Student: The target is the epsilon chain of ATP synthase from Rhodobacterales, possibly just one domain of it. The binder is a 77-residue minibinder.
Target sequence: MAEKLQFDLVTPERSLASYEATEVQIPAADGDLTALANHAPLITTLRPGILKVASETGTQEYLVTGGFAEISDKSTSVLAEKAAPASEATQEMIDEIVADAKRALDNAPADQIDILAKQIADIVSLANQLGLRA
Starting binder sequence: HERERERERIERLLREVRSRKAFLRRFLKGMEKYERENPEEQREVRERMKRLVKRFLEIYEEAEEELERRREELERQ

Here is the predicted structure of the unmutated complex.
Amino acid sequence: MAEKLQFDLVTPERSLASYEATEVQIPAADGDLTALANHAPLITTLRPGILKVASETGTQEYLVTGGFAEISDKSTSVLAEKAAPASEATQEMIDEIVADAKRALDNAPADQIDILAKQIADIVSLANQLGLRA
Amino acid sequence: HERERERERIERLLREVRSRKAFLRRFLKGMEKYERENPEEQREVRERMKRLVKRFLEIYEEAEEELERRREELERQ
């Protein structure tokens, strides 16, 4: 039996998920990572992507943008600026995410242009994974 | 050469830490605004996550202080 961990996903406006999970796949900025029970402590930032959470009842997928994840031996907690179940993602949500990212790029200092361009590329990939247009 | 590169790295890291702190402060303000408007909704989960945000802020505050000390040491050399 896989050991369980507490999974929490929140945005400023709501808690989207709070349940026991066995595995959390996180779109971390420094590379995708998998959190399991008894994982060493880690804090990382998120890139736009799909958060995948396995539990006894199956796998749940969430669109996430911007934020942080804390991983510990008993829990994985995700703070996202925007999040939704992948099945509820809409073209309007993607359009809004793209608009926000382009506005940030338009206003970016020169030393941040590469990072923000990468973020837009991640958003395009995210949209394609959802069957949407960026 | 090496001192200048390390100074530039420290400045880059300071900008990153400060940016992360600014994001977390905005996140916390959004959580507190929602809580004022909906004080009992999902209270247990929200309090747990609010504590997490505050813990992240403490971590980045300590990182900022360490980087500032490191910068001062380079200036004294």
What does the site look like?

Tutor: It is mostly the face of a strand-rich region. V10, L79, F68 and I43 of the target offer greasy surface, while D8, E70, E81 and D111 add negative charge around it. The binder lays two helices there. From helix 1, F27 reaches V10, T11, P12, L79 and A80, F23 covers G67, F68 and E81, and L24 meets F68. From helix 2, M49, L52 and F56 add more greasy contact, while R48 pairs with D8 and R55 with E70. Everything here, structures and outcomes alike, is what a structure prediction model expects, not a measurement, and real binding may differ.

Student: Start with R15K+F27Y+Q42L. R15 forms a salt bridge with the target's D111, F27 sits in the greasy patch, and Q42, in the loop, hydrogen-bonds to the backbone of S15. How does this mutant compare with the reference, the starting design?

Tutor: It falls far short of the reference's predicted binding, so the reference stays. The model can't place this mutant reliably, so its new contacts are unreadable. Lysine keeps the charge at 15; one inference is that tyrosine's hydroxyl suits the greasy surroundings of F27 poorly. The three changes came together, so none can be blamed alone.

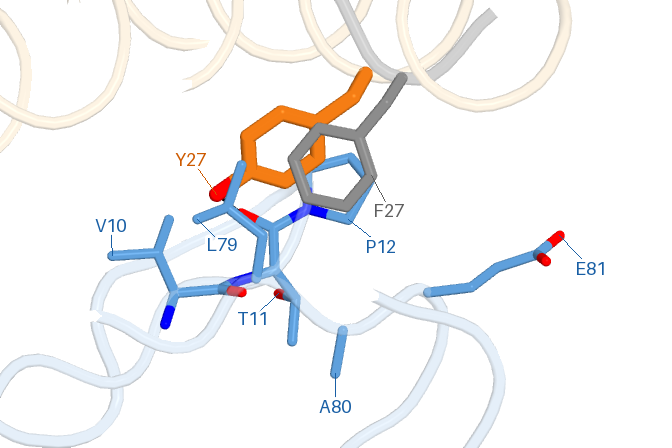
F27Y, with the old side chain in gray, the new one in orange and target residues V10, T11, P12, L79, A80 and E81 in blue. In every panel, a dashed line is a polar contact in that particular model; the description keeps to bonds found in a majority of the models.

Student: What is the expected outcome of F27W+Q42K+F56L, which puts a larger aromatic at 27, a charge in the loop and a smaller greasy residue at 56?

Tutor: Probably unchanged binding, so the reference is kept. W27 still covers V10, T11, P12 and L79, and its side chain gains a hydrogen bond to the backbone of A80. K42 touches S15 but loses the hydrogen bond there. L56 keeps I43 and F68 but gives up E70 and L79, and R46 loses its bond to P12's backbone. Gains and losses may roughly cancel.

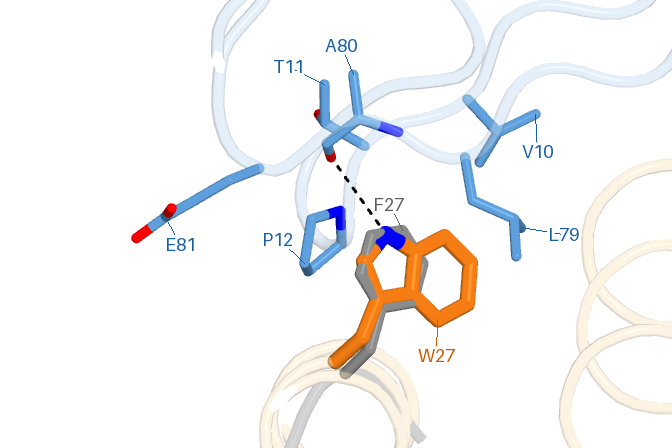
F27W beside target residues V10, T11, P12, L79, A80 and E81.

Student: Next, F23N+Y34N+R48Q. F23 lies on G67, F68 and E81, Y34 on E13, and R48 pairs with D8 and hydrogen-bonds to S18. How well does this mutant bind?

Tutor: Probably far less well than before, and the reference stands. No dependable placement comes out of the model. Asparagine is small and polar where F23 met the aromatic F68, and glutamine has no charge to offer D8. Either loss could plausibly matter, but the mutant doesn't separate them.

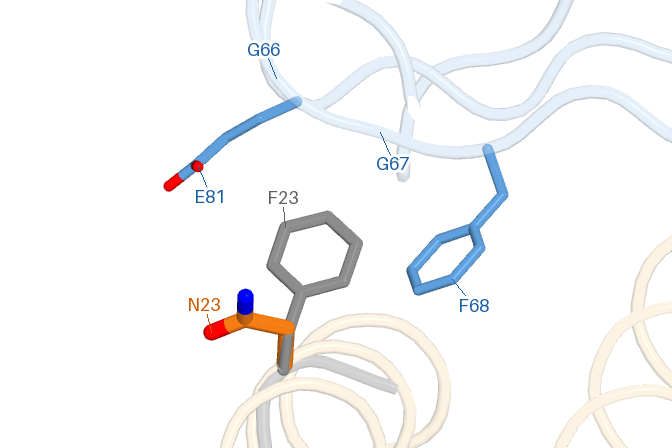
F23N, laid onto the earlier design's pose, with target residues G66, G67, F68 and E81.

Student: Does F23N+F27W+M49Q retain, exceed or fall short of the reference's binding? M49 touches D8, V10, S77 and L79.

Tutor: It is predicted to fall far short, so nothing carries forward. Again the pose is too uncertain to read. Tryptophan at 27 was tolerated in an earlier mutant, so suspicion leans towards the polar changes, F23N and M49Q, both of which replace greasy side chains. That is an inference, not an isolated effect.

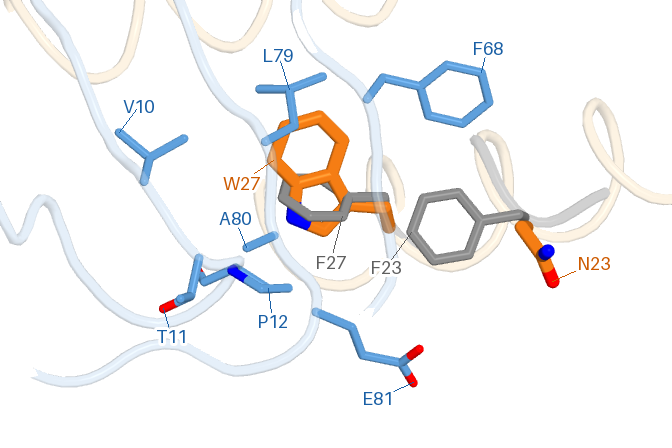
F27W and F23N, laid onto the earlier design's pose, with target residues V10, T11, P12, F68, L79, A80 and E81.

Student: What about R15E+Q42H+R48I? Both arginines face target acids.

Tutor: Probably strongly diminished binding, so the reference is unchanged. The mutant has no trustworthy pose. By charge alone, E15 would repel D111 and I48 could not pair with D8, which may contribute. Q42H changes at the same time, so the shares stay unknown.

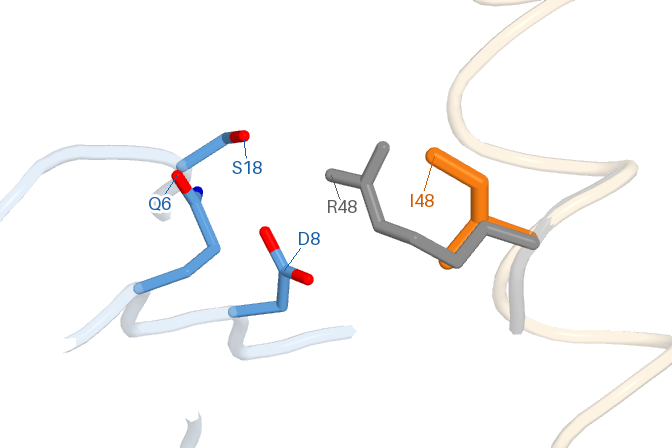
R48I, laid onto the earlier design's pose, with target residues Q6, D8 and S18.

Student: Now a single change, Y34W, near the end of helix 1, where Y34 rests on E13. How well does the binder bind after it?

Tutor: Probably better than before, and Y34W becomes part of the reference. W34 covers E13, R14 and S15, and its side chain hydrogen-bonds to E13's backbone. Nearby contacts shift too: R12 now lies against D111, R15 against P109 and V45 against D8, while R46 loses its bond to P12's backbone. The larger aromatic surface probably helps.

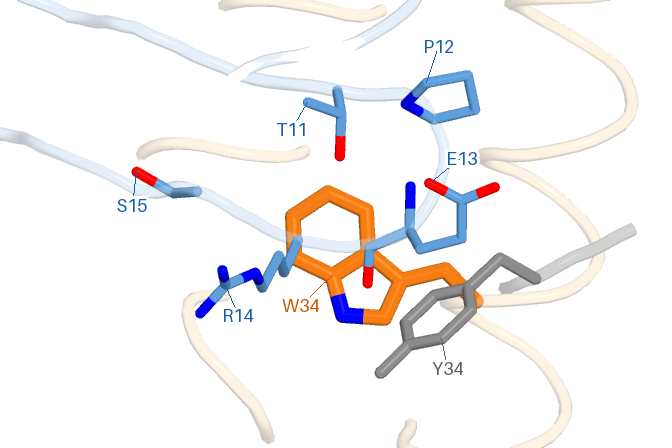
Y34W beside target residues T11, P12, E13, R14 and S15.

Student: On that new reference, take R26L+Q42R+L52R. R26 pairs with E81, and L52 packs against E70 and L79. Where does this mutant land?

Tutor: Far short of the reference's predicted binding, so it is set aside. R52 does find partners: salt bridges to D8 and E70, and hydrogen bonds to S75 and S77. But it gives up L79, L26 has no steady contact in place of the E81 pairing, and F27 loses A80. R42 keeps its hold on S15. Perhaps new charge pairs don't repay lost greasy packing, though the changes aren't separated.

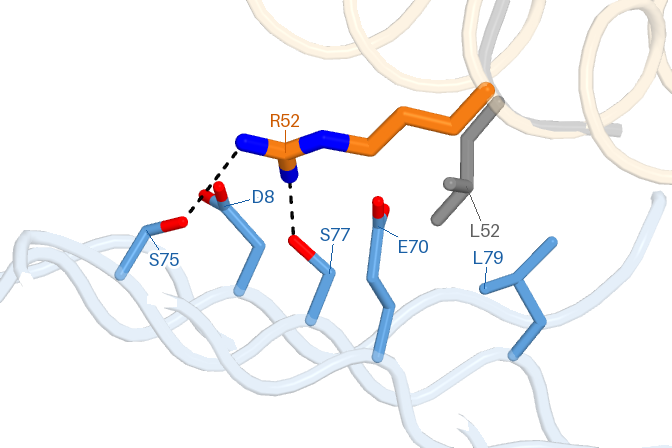
L52R beside target residues D8, E70, S75, S77 and L79.

Student: What is expected of R12K alone? R12 packs against D111 and forms a salt bridge with it.

Tutor: Probably unchanged binding, and the reference keeps R12. K12 makes no steady contact, and R15 also lets go of P109. Since R15 faces D111 too, the pairing at 12 may be partly redundant.

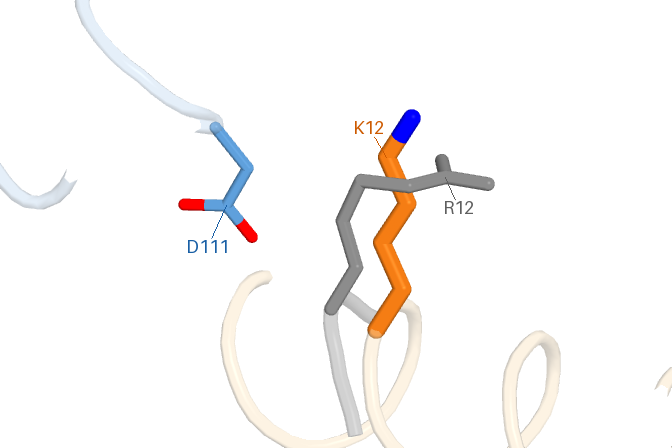
R12K beside target residue D111.

Student: Then R15F alone, which removes a positive charge facing D111. How well does that bind?

Tutor: Probably about as well as before, so the reference is kept as it is. F15 loses the salt bridge but lies on P109 and Q112. R48 gains a hydrogen bond to S18, and R12 no longer packs on D111. The new packing may offset the lost charge pair.

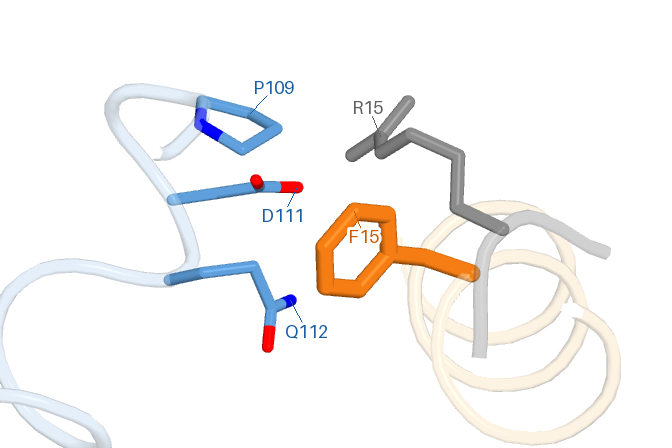
R15F beside target residues P109, D111 and Q112.

Student: R12K returns in R12K+L52I+F56I, which also reshapes the greasy face of helix 2. Does it match the reference?

Tutor: It exceeds the reference's predicted binding, and all three changes carry forward. The contacts don't explain why: I52 keeps E70 but loses L79, I56 keeps I43 and F68 but loses E70 and L79, and K12 has no steady contact. R12K alone left the prediction about level, so the gain probably involves one or both isoleucines, but nothing here separates them.

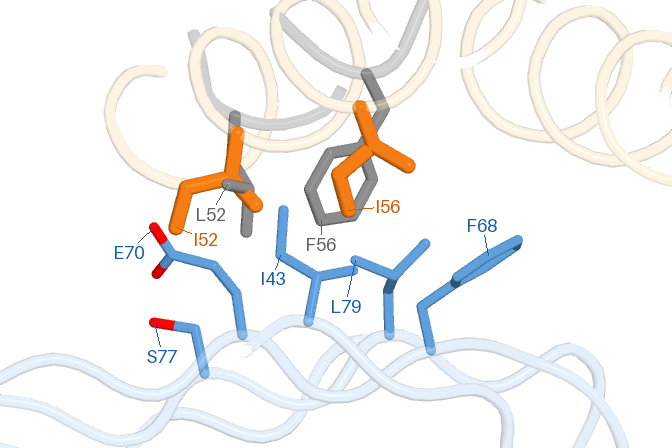
F56I and L52I beside target residues I43, F68, E70, S77 and L79.

Student: From there, V45I+V53T+I56V makes modest swaps along helix 2. What outcome is expected?

Tutor: Probably strongly diminished binding, so the reference stays. Yet the contacts hardly move: I45 adds V10 to D8 and S15, V56 still meets I43 and F68, and T53 only grazes L79. They don't account for so large a drop, and no single change can be singled out.

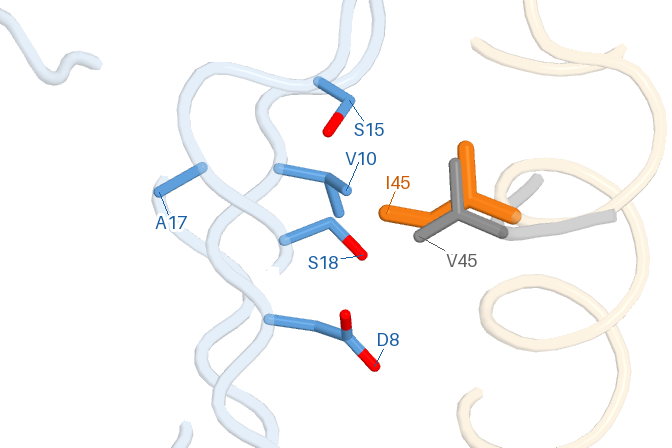
V45I beside target residues D8, V10, S15, A17 and S18.

Student: L24Q is a single change in the middle of helix 1, where L24 packs on F68. How well does the binder do?

Tutor: Probably far less well than before, and L24 remains in the reference. Q24 still touches F68, but V45 loses D8, V53 loses L79 and I56 loses F68. With only one change, the drop belongs to L24Q. A polar side chain is likely a poor match for an aromatic ring, and the neighbouring contacts loosen as well.

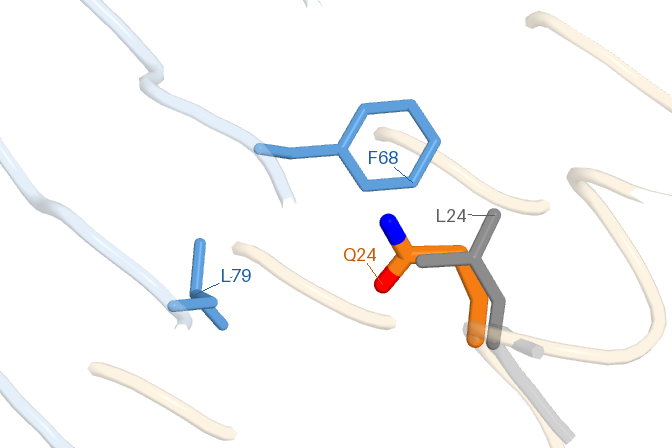
L24Q beside target residues F68 and L79.

Student: Now E16L+M31L+M49G. E16 is at the fringe near I115, M31 meets P12, and M49 lies on V10, S77 and L79. Does the mutant hold level?

Tutor: It goes beyond that, exceeding the reference's predicted binding, and all three changes are adopted. L31 still packs on P12, though the backbone hydrogen bond there is gone. G49 merely grazes L79, and L16 has no steady contact. Elsewhere, V45 and R48 reach S18 and I52 regains L79, while V53 loses it. Losing M49's bulk may let neighbours settle closer, but the credit can't be divided.

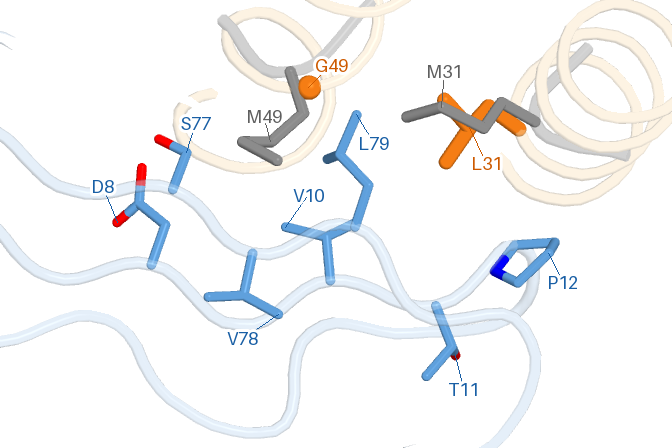
M49G and M31L beside target residues D8, V10, T11, P12, S77, V78 and L79.

Student: K12R+F23Q+F27L changes two of helix 1's aromatics at once. What is the likely result?

Tutor: Probably strongly diminished binding, so the reference holds. Q23 hydrogen-bonds to G66's backbone and touches G66 and F68, but loses G67 and E81. L27 keeps P12 and meets F68 and E81, yet drops V10, T11, L79 and A80. R12 still packs on D111, and R26 even pairs with E81. Loss of aromatic surface is a likely factor, shared between 23 and 27 in unknown proportion.

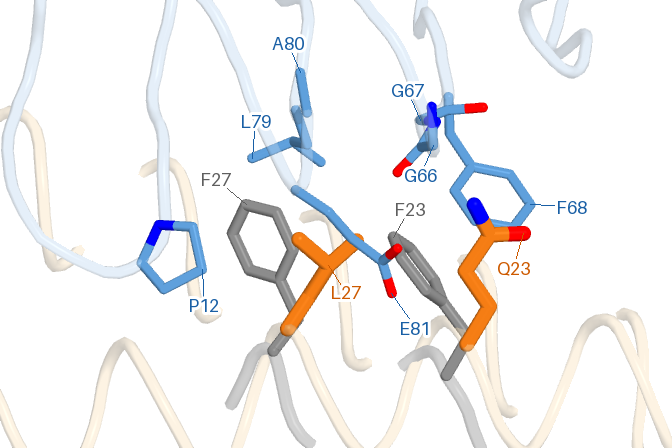
F27L and F23Q beside target residues P12, G66, G67, F68, L79, A80 and E81.

Student: And F27Q+I52L+V53Q, with two glutamines facing the greasy patch?

Tutor: It probably binds far less well than before; the reference doesn't change. The model settles on no reliable pose. Q27 puts a polar group where F27 meets V10 and L79, a plausible cause, but V53Q and I52L come with it.

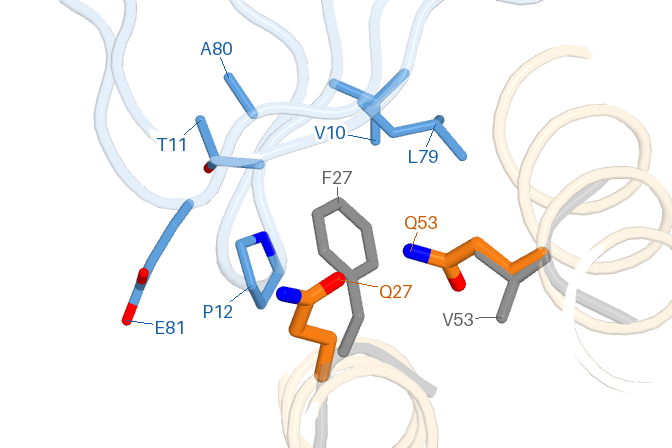
F27Q and V53Q, laid onto the earlier design's pose, with target residues V10, T11, P12, L79, A80 and E81.

Student: How does L24Y+R48E+I56Y compare? Two greasy residues become tyrosine, and R48, the partner of D8, becomes acidic.

Tutor: It falls far short of the reference's predicted binding, and none of it is kept. The pose can't be trusted. E48 would put negative charge opposite D8, so repulsion is a reasonable inference, but the two tyrosines may matter as well.

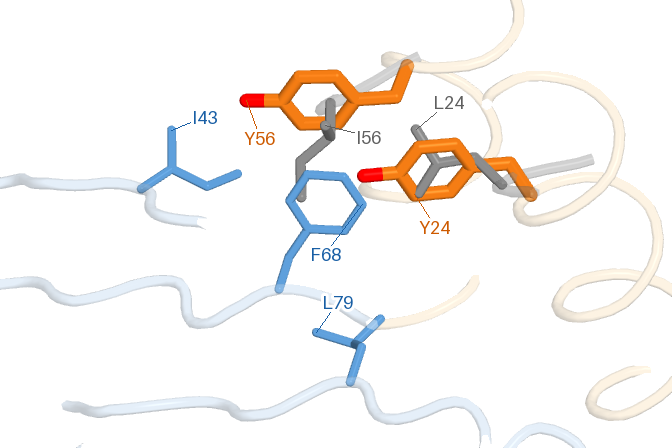
I56Y and L24Y with target residues I43, F68 and L79.

Student: What does E11R alone do? E11 has no steady contact with the target.

Tutor: Probably nothing noticeable: unchanged binding, with the reference keeping E11. R11 finds no steady contact either, which fits a position outside the interface, even with its charge reversed.

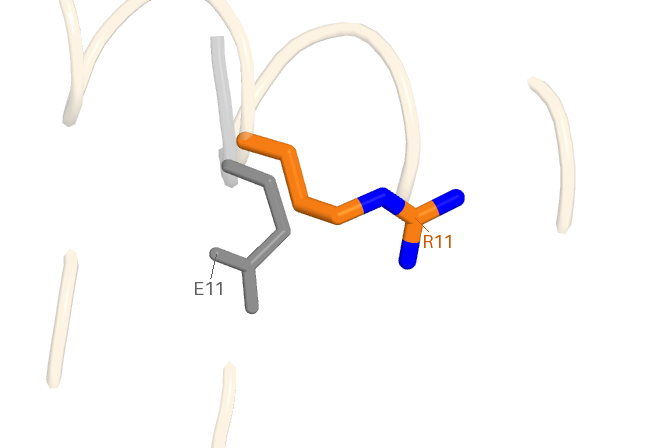
E11R, with no target residue close enough to be drawn.

Student: F23H+L31V+Y60E touches both helices; Y60 packs on F68. How well does this one bind?

Tutor: Probably far less well than before, so the reference is retained. Its placement is unreliable too. Histidine is more polar than phenylalanine, and E60 sets a charge where Y60 met an aromatic ring. Either might hurt, but the mutant can't say which.

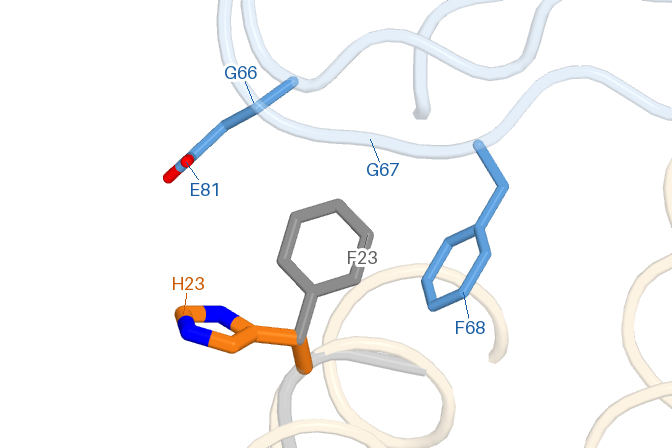
F23H, laid onto the earlier design's pose, with target residues G66, G67, F68 and E81.

Student: W34Y+I52L+I59V puts back the starting residues at 34 and 52 and trims I59. Does it retain the reference's binding?

Tutor: No, it is predicted to fall short, plainly but not drastically, and the reference stands. Y34 keeps E13 and R14 but loses S15. L52 still packs on E70 and L79, V53 gains L79, and V59 loses a faint touch on I43. The smaller aromatic at 34 probably contributes, since Y34W alone raised the prediction earlier.

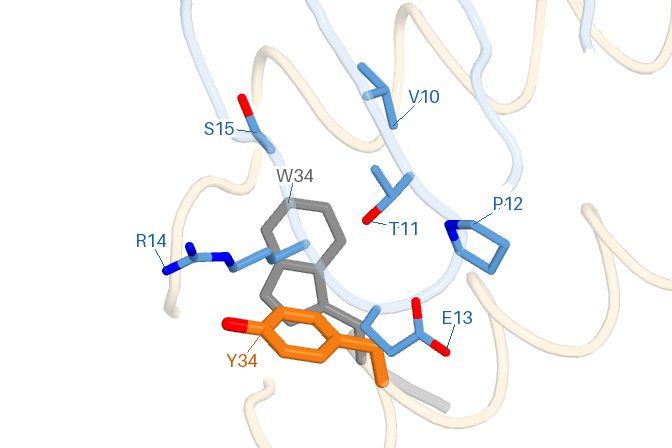
W34Y beside target residues V10, T11, P12, E13, R14 and S15.

Student: So which design ends up on top?

Tutor: The reference carrying R12K, E16L, M31L, Y34W, M49G, L52I and F56I. It is predicted to bind far better than the starting design, with a confident interface.
Final binder sequence: HERERERERIEKLLRLVRSRKAFLRRFLKGLEKWERENPEEQREVRERGKRIVKRILEIYEEAEEELERRREELERQ

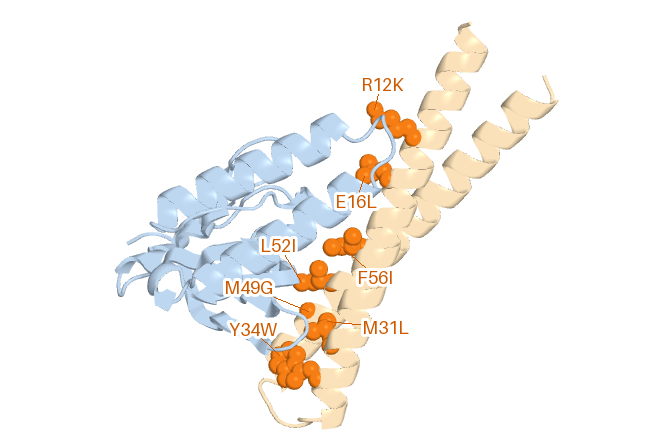
The whole final complex, target in pale blue and binder in pale orange, with the side chains that differ from the start as orange spheres.

Student: What does this target want from a binder?

Tutor: The predictions favor a greasy centre with positive charge around it. On helix 1, keep L24 against F68: L24Q alone cost a great deal. Keep F23 and F27 as well. Asparagine, glutamine and histidine at 23, and tyrosine, leucine and glutamine at 27, all appeared in mutants that dropped sharply, though never alone. Tryptophan at 27 was tolerated once. At 34, a large aromatic is favored, and tryptophan beats tyrosine over E13, R14 and S15.

On helix 2, isoleucine at 52 and 56 suits the patch around I43, F68, E70 and L79, but the two arrived together. Glycine at 49 came with a gain, while glutamine there came with a loss, neither in isolation. R48 is worth keeping opposite D8, since glutamine, isoleucine and glutamate there all came with large drops, again in company.

The D111 edge is more forgiving: R12K and R15F each left the prediction about level. Position 11 seems free to vary. Above all, avoid polar or acidic side chains facing F68 and L79, and don't count on new salt bridges to make up for lost greasy packing.